# Interface edits in a nanobody designed against EngB

The target is EngB, a probable GTP-binding protein from Thermotoga maritima. Its site combines loops with adjoining helices and presents aromatic, aliphatic and charged side chains. The binder is a 120-residue nanobody (VHH).

Target sequence: MIIRDVELVKVARTPGDYPPPLKGEVAFVGRSNVGKSSLLNALFNRKIAFVSKTPGKTRSINFYLVNSKYYFVDLPGYGYAKVSKKERMLWKRLVEDYFKNRWSLQMVFLLVDGRIPPQDSDLMMVEWMKSLNIPFTIVLTKMDKVKMSERAKKLEEHRKVFSKYGEYTIIPTSSVTGEGISELLDLISTLLKEN

Starting binder sequence: QVQLVESGGGLVQAGGSLRLSCAASGFTVSDFNMAWFRRAPGKEREFVAYINGETGFKEYTDSVKGRFTISRDHAKNTVSLQMNSLRPEDTAVYYCAKKDKKVGTEFDYWGQGTRVTVSA

Structure prediction before any mutation:
Amino acid sequence: MIIRDVELVKVARTPGDYPPPLKGEVAFVGRSNVGKSSLLNALFNRKIAFVSKTPGKTRSINFYLVNSKYYFVDLPGYGYAKVSKKERMLWKRLVEDYFKNRWSLQMVFLLVDGRIPPQDSDLMMVEWMKSLNIPFTIVLTKMDKVKMSERAKKLEEHRKVFSKYGEYTIIPTSSVTGEGISELLDLISTLLKEN
Amino acid sequence: QVQLVESGGGLVQAGGSLRLSCAASGFTVSDFNMAWFRRAPGKEREFVAYINGETGFKEYTDSVKGRFTISRDHAKNTVSLQMNSLRPEDTAVYYCAKKDKKVGTEFDYWGQGTRVTVSA
């Protein structure tokens, strides 16, 4: 997929804020500080997505219009330990409303830190998306920070953990080196049936 | 066996109104996600309006927002499209569609369509 233009067109706090559905969309979610904004900027090849200064307090869904035809949807991060139960429930409602109401969603990209084992919050997210029948692909981030001698081991550790939940595609990436960016864009192009 | 039958199409002057109806059989309309699509001459089928079966949430394409209203009637097992302030560019065959899966862009069942013609 060649991205010619990108624009942030909506910051949605309720389903009433969603922009009109177009030809399709993909969504991105992960733990706070997993590198989601950096990955989005690498996909866009421009600095348009920003990291929240208050992790775990994000209360909006950002809709990026890509090539005037598709949305790349930035879902709020999860799993920051210093947020209240109320804030976690508000996050859950915001994301659940999106999953239940947005019919044009094709795939969720679950960003997981490639440097460490999958966290309990990542596994809870997997279970939740399975229970809602939401299709997802796993994206390992920050792979430039994994020693070359340990990459095969880290990949196998993630594969073993996620295989307990089903058969999932796992794509290693780095926003620093560009690893996996072209592969991810090609997958997105196929999912959205772009020509 | 799922069946969708659209009605209510016809010829109308610009600025007029029409109400389309989709009679459903083989399933309960209010349990499923339903939509209206349209195909203008020489164009691909395009999204018009959507209603979520579980939540009742509605979505519209930009060109019809504020003019068209999707609704459902559980007692009659129908989905309707109220079309107000019609324009010549609304001229199309309108299709009712049912979605089995909650996620993805594919609609699984389609009606035969009803023709709407809006004269200048």
């Amino acid at each position: 997929m060649i991205i010619r233009d990108v624009e942030l067109v909506k910051v949605a706090r309720t389903p009433g804020d969603y922009p009109p559905p177009l030809k399709g969309e993909v969504a991105f979610v992960g733990r706070s500080n997993v590198g989601k904004s950096s990955l989005l900027n690498a996909l866009f090849n421009r600095k348009i997505a920003f990291v929240s200064k208050t992790p775990g307090k994000t209360r909006s869904i950002n809709f990026y219009l890509v090539n005037s035809k598709y949305y790349f949807v930035d879902l709020p991060g999860y799993g920051y330990a210093k947020v209240s139960k109320k804030e976690r429930m508000l996050w859950k409602r915001l994301v659940e409303d999106y999953f239940k109401n947005r019919w044009s969603l094709q795939m969720v990209f679950l960003l997981v830190d490639g440097r460490i084992p999958p966290q309990d919050s990542d596994l809870m997210m997997v279970e939740w998306m399975k229970s809602l029948n939401i299709p997802f692909t796993i994206v390992l981030t920050k792979m430039d920070k994994v020693k070359m001698s340990e990459r095969a081991k880290k990949l196998e550790e993630h594969r073993k953990v996620f295989s307990k939940y089903g058969e999932y595609t796992i794509i290693p990436t780095s926003s620093v080196t560009g690893e996996g960016i072209s592969e991810l864009l090609d997958l997105i192009s196929t999912l959205l049936k772009e020509n | 066996q799922v069946q969708l039958v659209e009605s209510g199409g016809g010829l109308v002057q610009a600025g007029g109104s029409l109400r389309l109806s989709c009679a459903a059989s083989g399933f309960t309309v209010s349990d499923f996600n339903m939509a209206w699509f349209r195909r203008a001459p020489g164009k691909e089928r395009e999204f018009v309006a959507y209603i979520n079966g579980e939540t009742g949430f509605k979505e519209y394409t930009d060109s019809v927002k504020g003019r068209f209203t999707i609704s459902r009637d559980h007692a009659k097992n129908t989905v309707s499209l109220q079309m107000n302030s019609l324009r010549p560019e609304d001229t199309a065959v309108y299709y009712c569609a049912k979605k089995d899966k909650k996620v993805g862009t594919e609609f699984d069942y389609w009606g035969q369509g009803t023709r709407v013609t809006v004269s200048a």

All structures and binding changes are computational predictions, not laboratory measurements. Numbering is sequential along each chain and follows no antibody scheme. Each candidate is made from, and compared with, the incumbent, the best design so far.

Initially, binder Phe47, Tyr50, Lys99, Thr105 and Phe107 surround target Trp103. The binder's CDR2 loop meets target Lys100, Asn101 and Arg102, while its CDR3 loop reaches target Leu105, Gln106, Ile134 and Pro135.

## 1. p.Val103Met + p.Gly104Phe

In predicted binding, p.Val103Met + p.Gly104Phe makes the binder slightly inferior to the incumbent, which stays. In CDR3, Phe104 takes over Val103's contacts with target Leu105, Ile134 and Pro135, leaving Met103 without a lasting partner. The glycine's backbone hydrogen bond to target Leu105 disappears, a possible cost, although the edits are not separated.

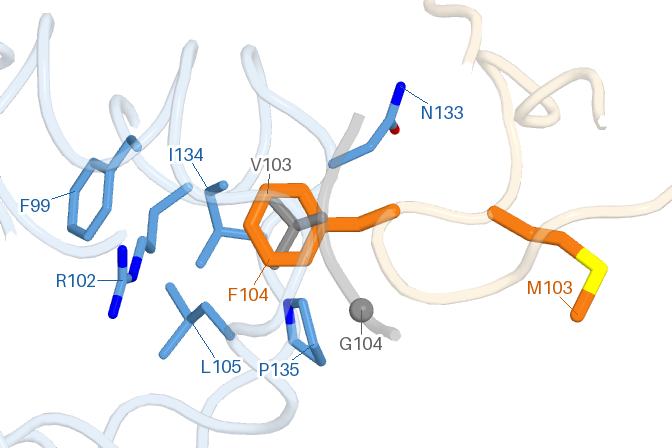
The p.Val103Met + p.Gly104Phe edits near target Leu105, Ile134 and Pro135, with the old binder overlaid on the new pose (old side chains gray, new orange, target blue). Only one of the repeated predictions is pictured each time, with dashes for its possible hydrogen bonds; the text counts only contacts that most of the models share.

## 2. p.Thr105Leu

The p.Thr105Leu variant's predicted binding far outperforms the incumbent's, and the edit is carried forward. The CDR3 threonine touches target Trp103 and hydrogen-bonds to Gln106. Leucine bonds to target Gln106 through the backbone and nestles against target Gly24, Ser104 and Leu192. The larger, nonpolar side chain probably fills space that threonine leaves open.

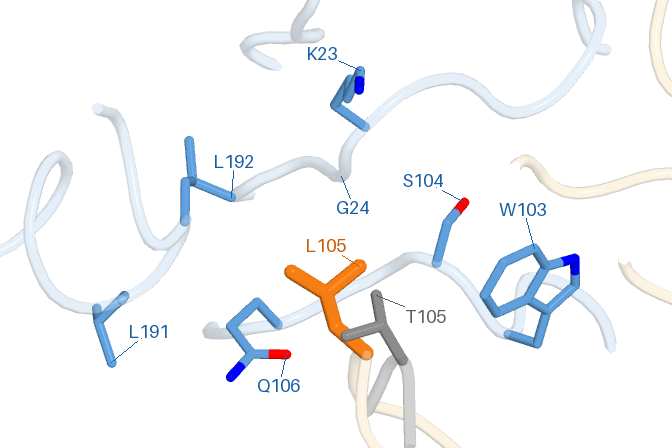
The p.Thr105Leu edit with target Gly24, Ser104, Gln106 and Leu192.

## 3. p.Tyr50Ile + p.Glu54Pro

The expected effect of p.Tyr50Ile + p.Glu54Pro on affinity is slightly beneficial, and both CDR2 edits are kept. Isoleucine preserves the tyrosine's contact with target Trp103, so a ring seems unnecessary here. Proline gives up the glutamate's marginal contact with target Lys100, and binder Leu105 now also reaches target Lys23. Neither edit can be credited individually.

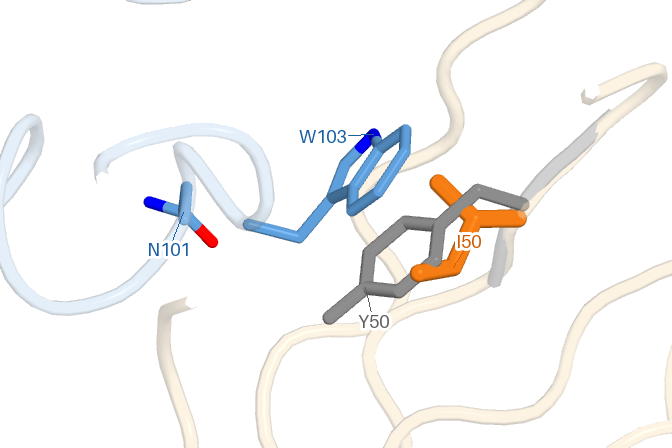
The p.Tyr50Ile edit beside target Asn101 and Trp103.

## 4. p.Asn52Trp + p.Leu105Ser

As modelled, the p.Asn52Trp + p.Leu105Ser variant may well bind far less tightly than the incumbent, and it is dropped. Bulky tryptophan replaces a CDR2 asparagine that hydrogen-bonds to the backbone of target Lys100, while serine removes the CDR3 leucine's nonpolar surface. The binder cannot be placed reliably, and either edit could be responsible.

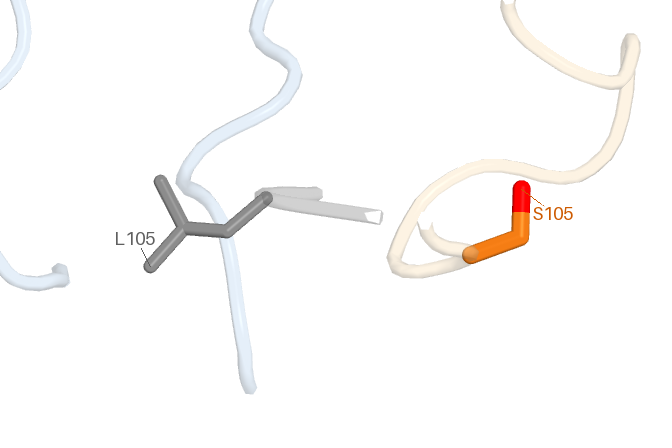
The p.Leu105Ser edit, with the old binder overlaid on the new pose and no target residue near enough to draw.

## 5. p.Leu105Thr

The p.Leu105Thr reversion is predicted to reduce binding greatly relative to the incumbent, so leucine stays. Threonine touches target Trp103 and hydrogen-bonds to target Gln106 and Asn195, but loses target Lys23, Gly24 and Ser104. Binder Lys102 gains contacts, while binder Val103 loses target Ile134. The new interactions apparently cannot replace leucine's fit.

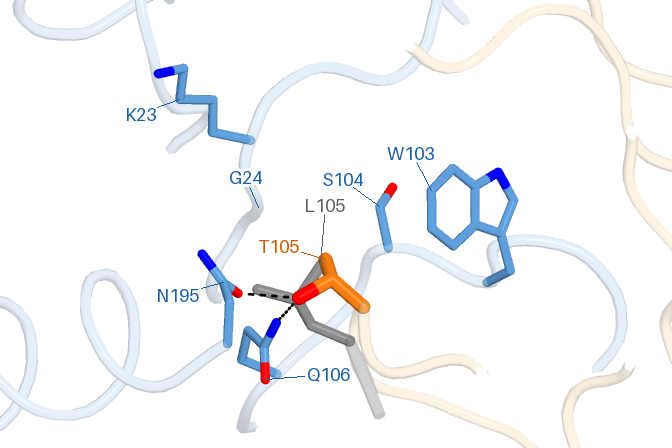
The p.Leu105Thr edit with target Gly24, Trp103, Gln106 and Asn195.

## 6. p.Leu105Pro

Carrying p.Leu105Pro, the modelled complex appears far less stable than the incumbent, which is retained. The new geometry is too uncertain to assign contacts. Proline lacks both leucine's reach and a backbone NH, so it may compromise the packing and the hydrogen bond to target Gln106.

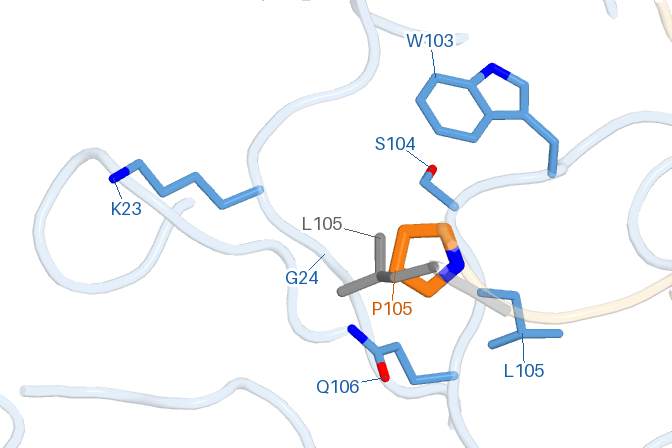
The p.Leu105Pro edit with target Lys23, Gly24, Ser104 and Gln106.

## 7. p.Asn52Gln

In terms of computed binding, p.Asn52Gln makes the binder far inferior to the incumbent and is rejected. No dependable binding arrangement emerges. Glutamine keeps the amide but adds a methylene, suggesting that the CDR2 hydrogen bond to the backbone of target Lys100 depends on side-chain length.

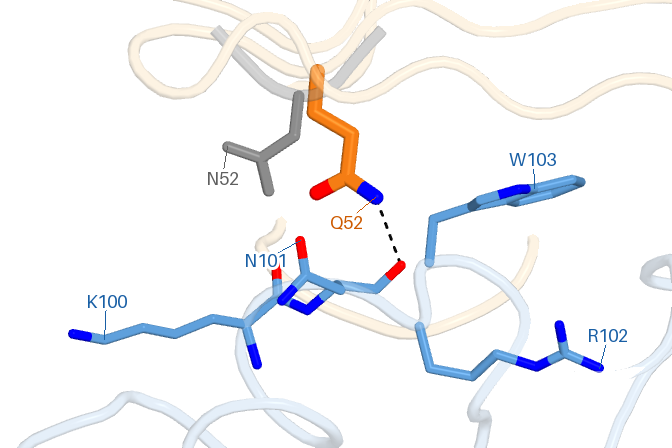
The p.Asn52Gln edit near target Lys100, Asn101, Arg102 and Trp103.

## 8. p.Val103Gln

The p.Val103Gln variant's predicted binding slightly underperforms the incumbent's, and valine remains. Glutamine keeps this CDR3 position against target Leu105 and Ile134, loses target Pro135 and hydrogen-bonds to the backbone of target Phe99. That bond may not repay the cost of removing water from an amide at a hydrophobic patch.

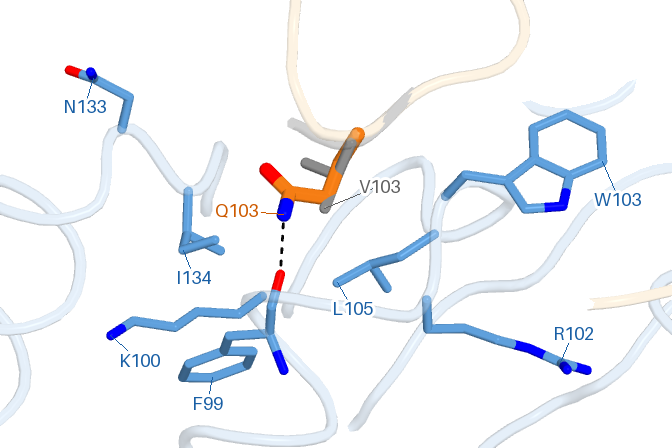
The p.Val103Gln edit with target Phe99, Leu105 and Ile134.

## 9. p.Lys102Pro

The computed effect of p.Lys102Pro on affinity is beneficial, and this candidate becomes the incumbent. Lysine only grazes target Trp103 and Leu132, whereas proline rests against target Asn133. Its ring may also hold CDR3 in a shape suited to the site.

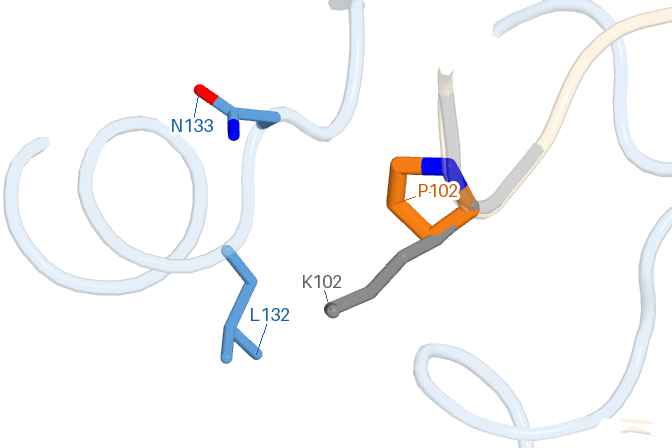
The p.Lys102Pro edit beside target Leu132 and Asn133.

## 10. p.Lys58Ile

Taken alone, p.Lys58Ile may well give slightly tighter predicted binding than the incumbent, and it is carried forward. Neither side chain at this CDR2 position engages the target consistently, so contacts do not explain the gain.

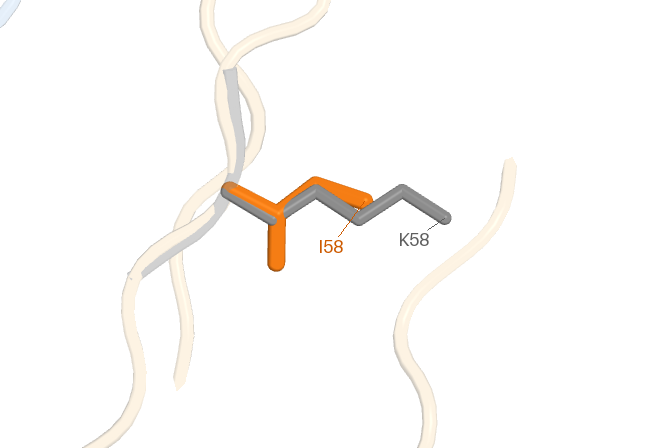
The p.Lys58Ile edit, with no target residue close enough to show.

## 11. p.Pro102Lys

Relative to the incumbent, p.Pro102Lys is expected to reduce binding, so proline stays. The reversion trades the contact with target Asn133 for glancing ones with target Trp103 and Leu132. Although binder Val103 regains target Pro135, the result supports the preference seen in candidate 9.

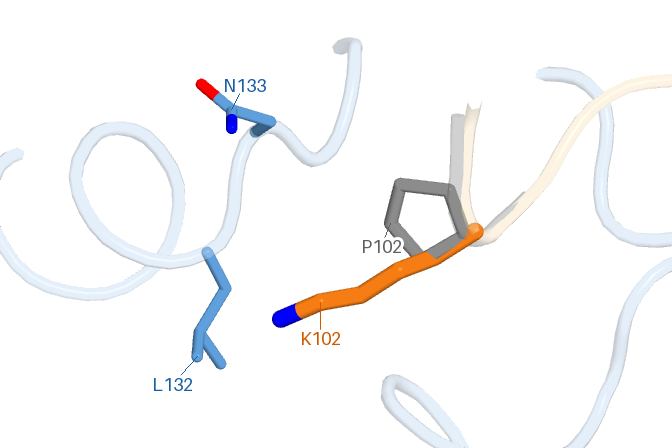
The p.Pro102Lys edit beside target Leu132 and Asn133.

## 12. p.Asn52Gln + p.Pro102Ile

With p.Asn52Gln + p.Pro102Ile, the computed complex appears far less stable than the incumbent, and neither edit is kept. The replaced residues engage target Lys100 and Asn133, but their successors' contacts cannot be trusted. Glutamine alone causes a large setback in candidate 7, so little can be inferred about isoleucine.

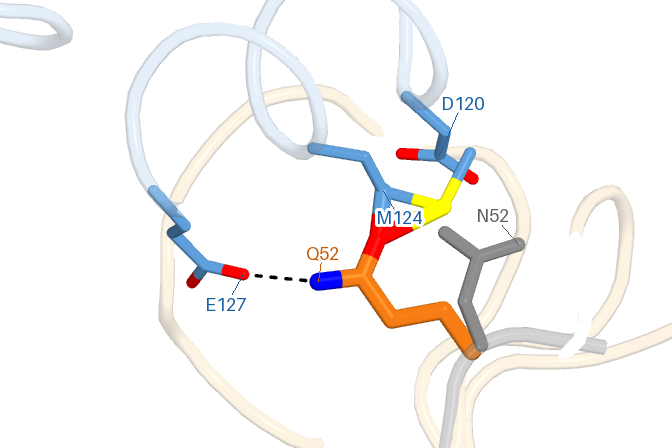
The p.Asn52Gln edit near target Asp120, Met124 and Glu127, with the old binder overlaid on the new pose.

## 13. p.Val103Asn

In modelled binding, p.Val103Asn leaves the binder inferior to the incumbent and is discarded. Asparagine hydrogen-bonds to the backbone of target Phe99 and Arg102 and still meets target Leu105, but loses target Ile134. Nearby, binder Leu105 loses target Gly24 and Ser104, while binder Glu106 gains target Asn195. As with glutamine here, added hydrogen bonds seem a poor exchange for nonpolar packing.

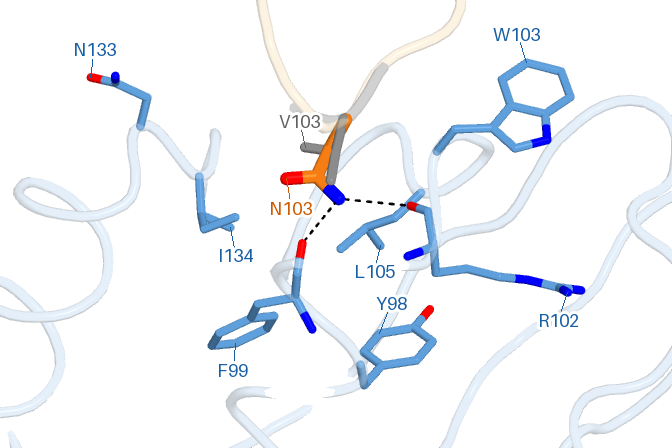
The p.Val103Asn edit with target Phe99, Arg102, Leu105 and Ile134.

## 14. p.Phe57Asn + p.Glu59Tyr

The p.Phe57Asn + p.Glu59Tyr variant's predicted binding falls far below the incumbent's, and the pair is dropped. In the incumbent's CDR2, Phe57 lies against target Pro15, Tyr18 and Asn101, while Glu59 touches target Pro21 and forms a salt bridge with target Arg102. The variant's placement is unresolved. Losing the aromatic contact, the charge pair or both could explain the result.

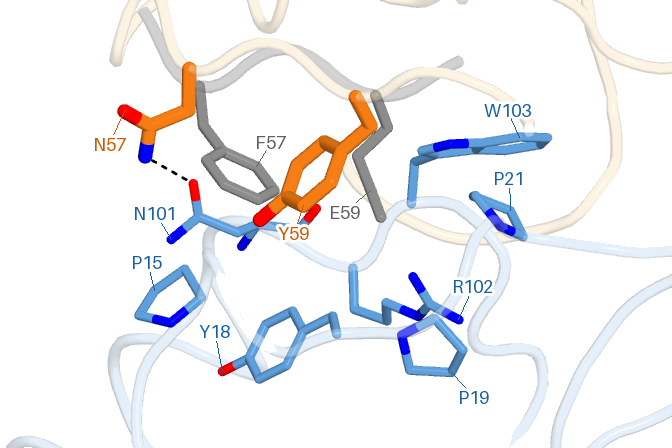
The p.Phe57Asn + p.Glu59Tyr edits with target Pro15, Tyr18, Pro21 and Arg102.

## 15. p.Pro102Phe

The predicted effect of p.Pro102Phe on affinity is detrimental, and the incumbent stands. Phenylalanine contacts target Lys100 instead of Asn133. Like lysine, it lacks proline's backbone constraint, suggesting that loop shape or the target Asn133 contact matters more here than bulk.

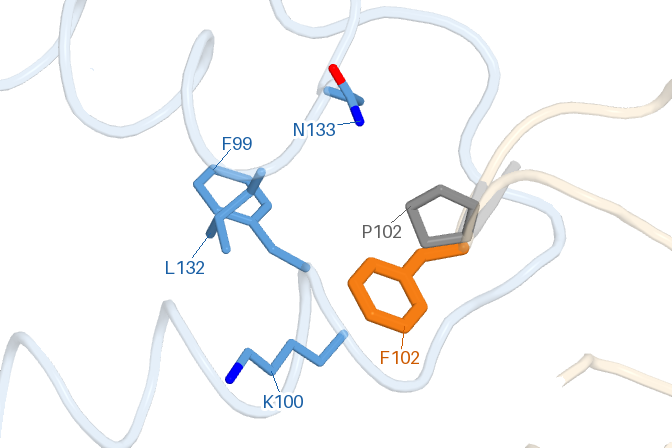
The p.Pro102Phe edit with target Phe99, Lys100, Leu132 and Asn133.

## The resulting design and the target's preferences

The best design overall is candidate 10, carrying p.Tyr50Ile + p.Glu54Pro + p.Lys58Ile + p.Lys102Pro + p.Thr105Leu. It is predicted to bind far better than the starting design, and its interface is modelled with confidence.

Final binder sequence: QVQLVESGGGLVQAGGSLRLSCAASGFTVSDFNMAWFRRAPGKEREFVAIINGPTGFIEYTDSVKGRFTISRDHAKNTVSLQMNSLRPEDTAVYYCAKKDKPVGLEFDYWGQGTRVTVSA

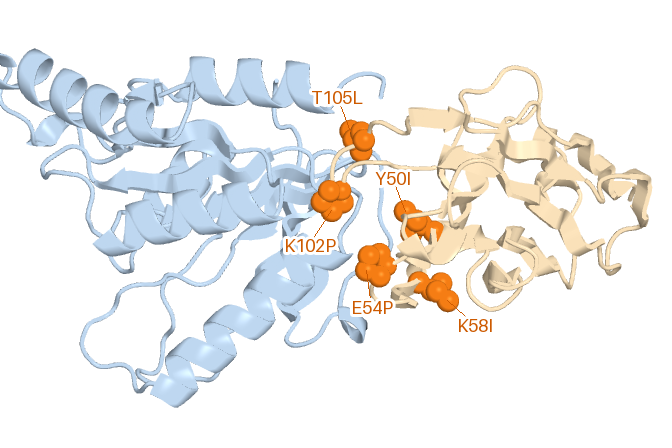
The whole final complex, with the target pale blue, the binder pale orange and side chains that differ from the start as orange spheres.

The predictions favor a binder that surrounds target Trp103 with hydrophobic side chains, here Phe47, Ile50 and Phe107. In CDR3, they most strongly favor leucine at position 105, against target Gly24, Ser104 and Gln106. They also prefer proline at binder position 102, beside target Asn133, and a compact nonpolar valine at 103, against target Leu105 and Ile134. Binder Gly104 pairs with the target's backbone, though its contribution is not isolated.

In CDR2, the predictions favor a short amide, Asn52, reaching the backbone of target Lys100. They also support keeping the binder's aromatic Phe57 near target Tyr18 and acidic Glu59 opposite target Arg102, although these are tested only together.

The binder changes they disfavor are threonine or proline at 105, a longer side chain at 52, lysine or phenylalanine at 102, and polar amides at 103, even where these add hydrogen bonds.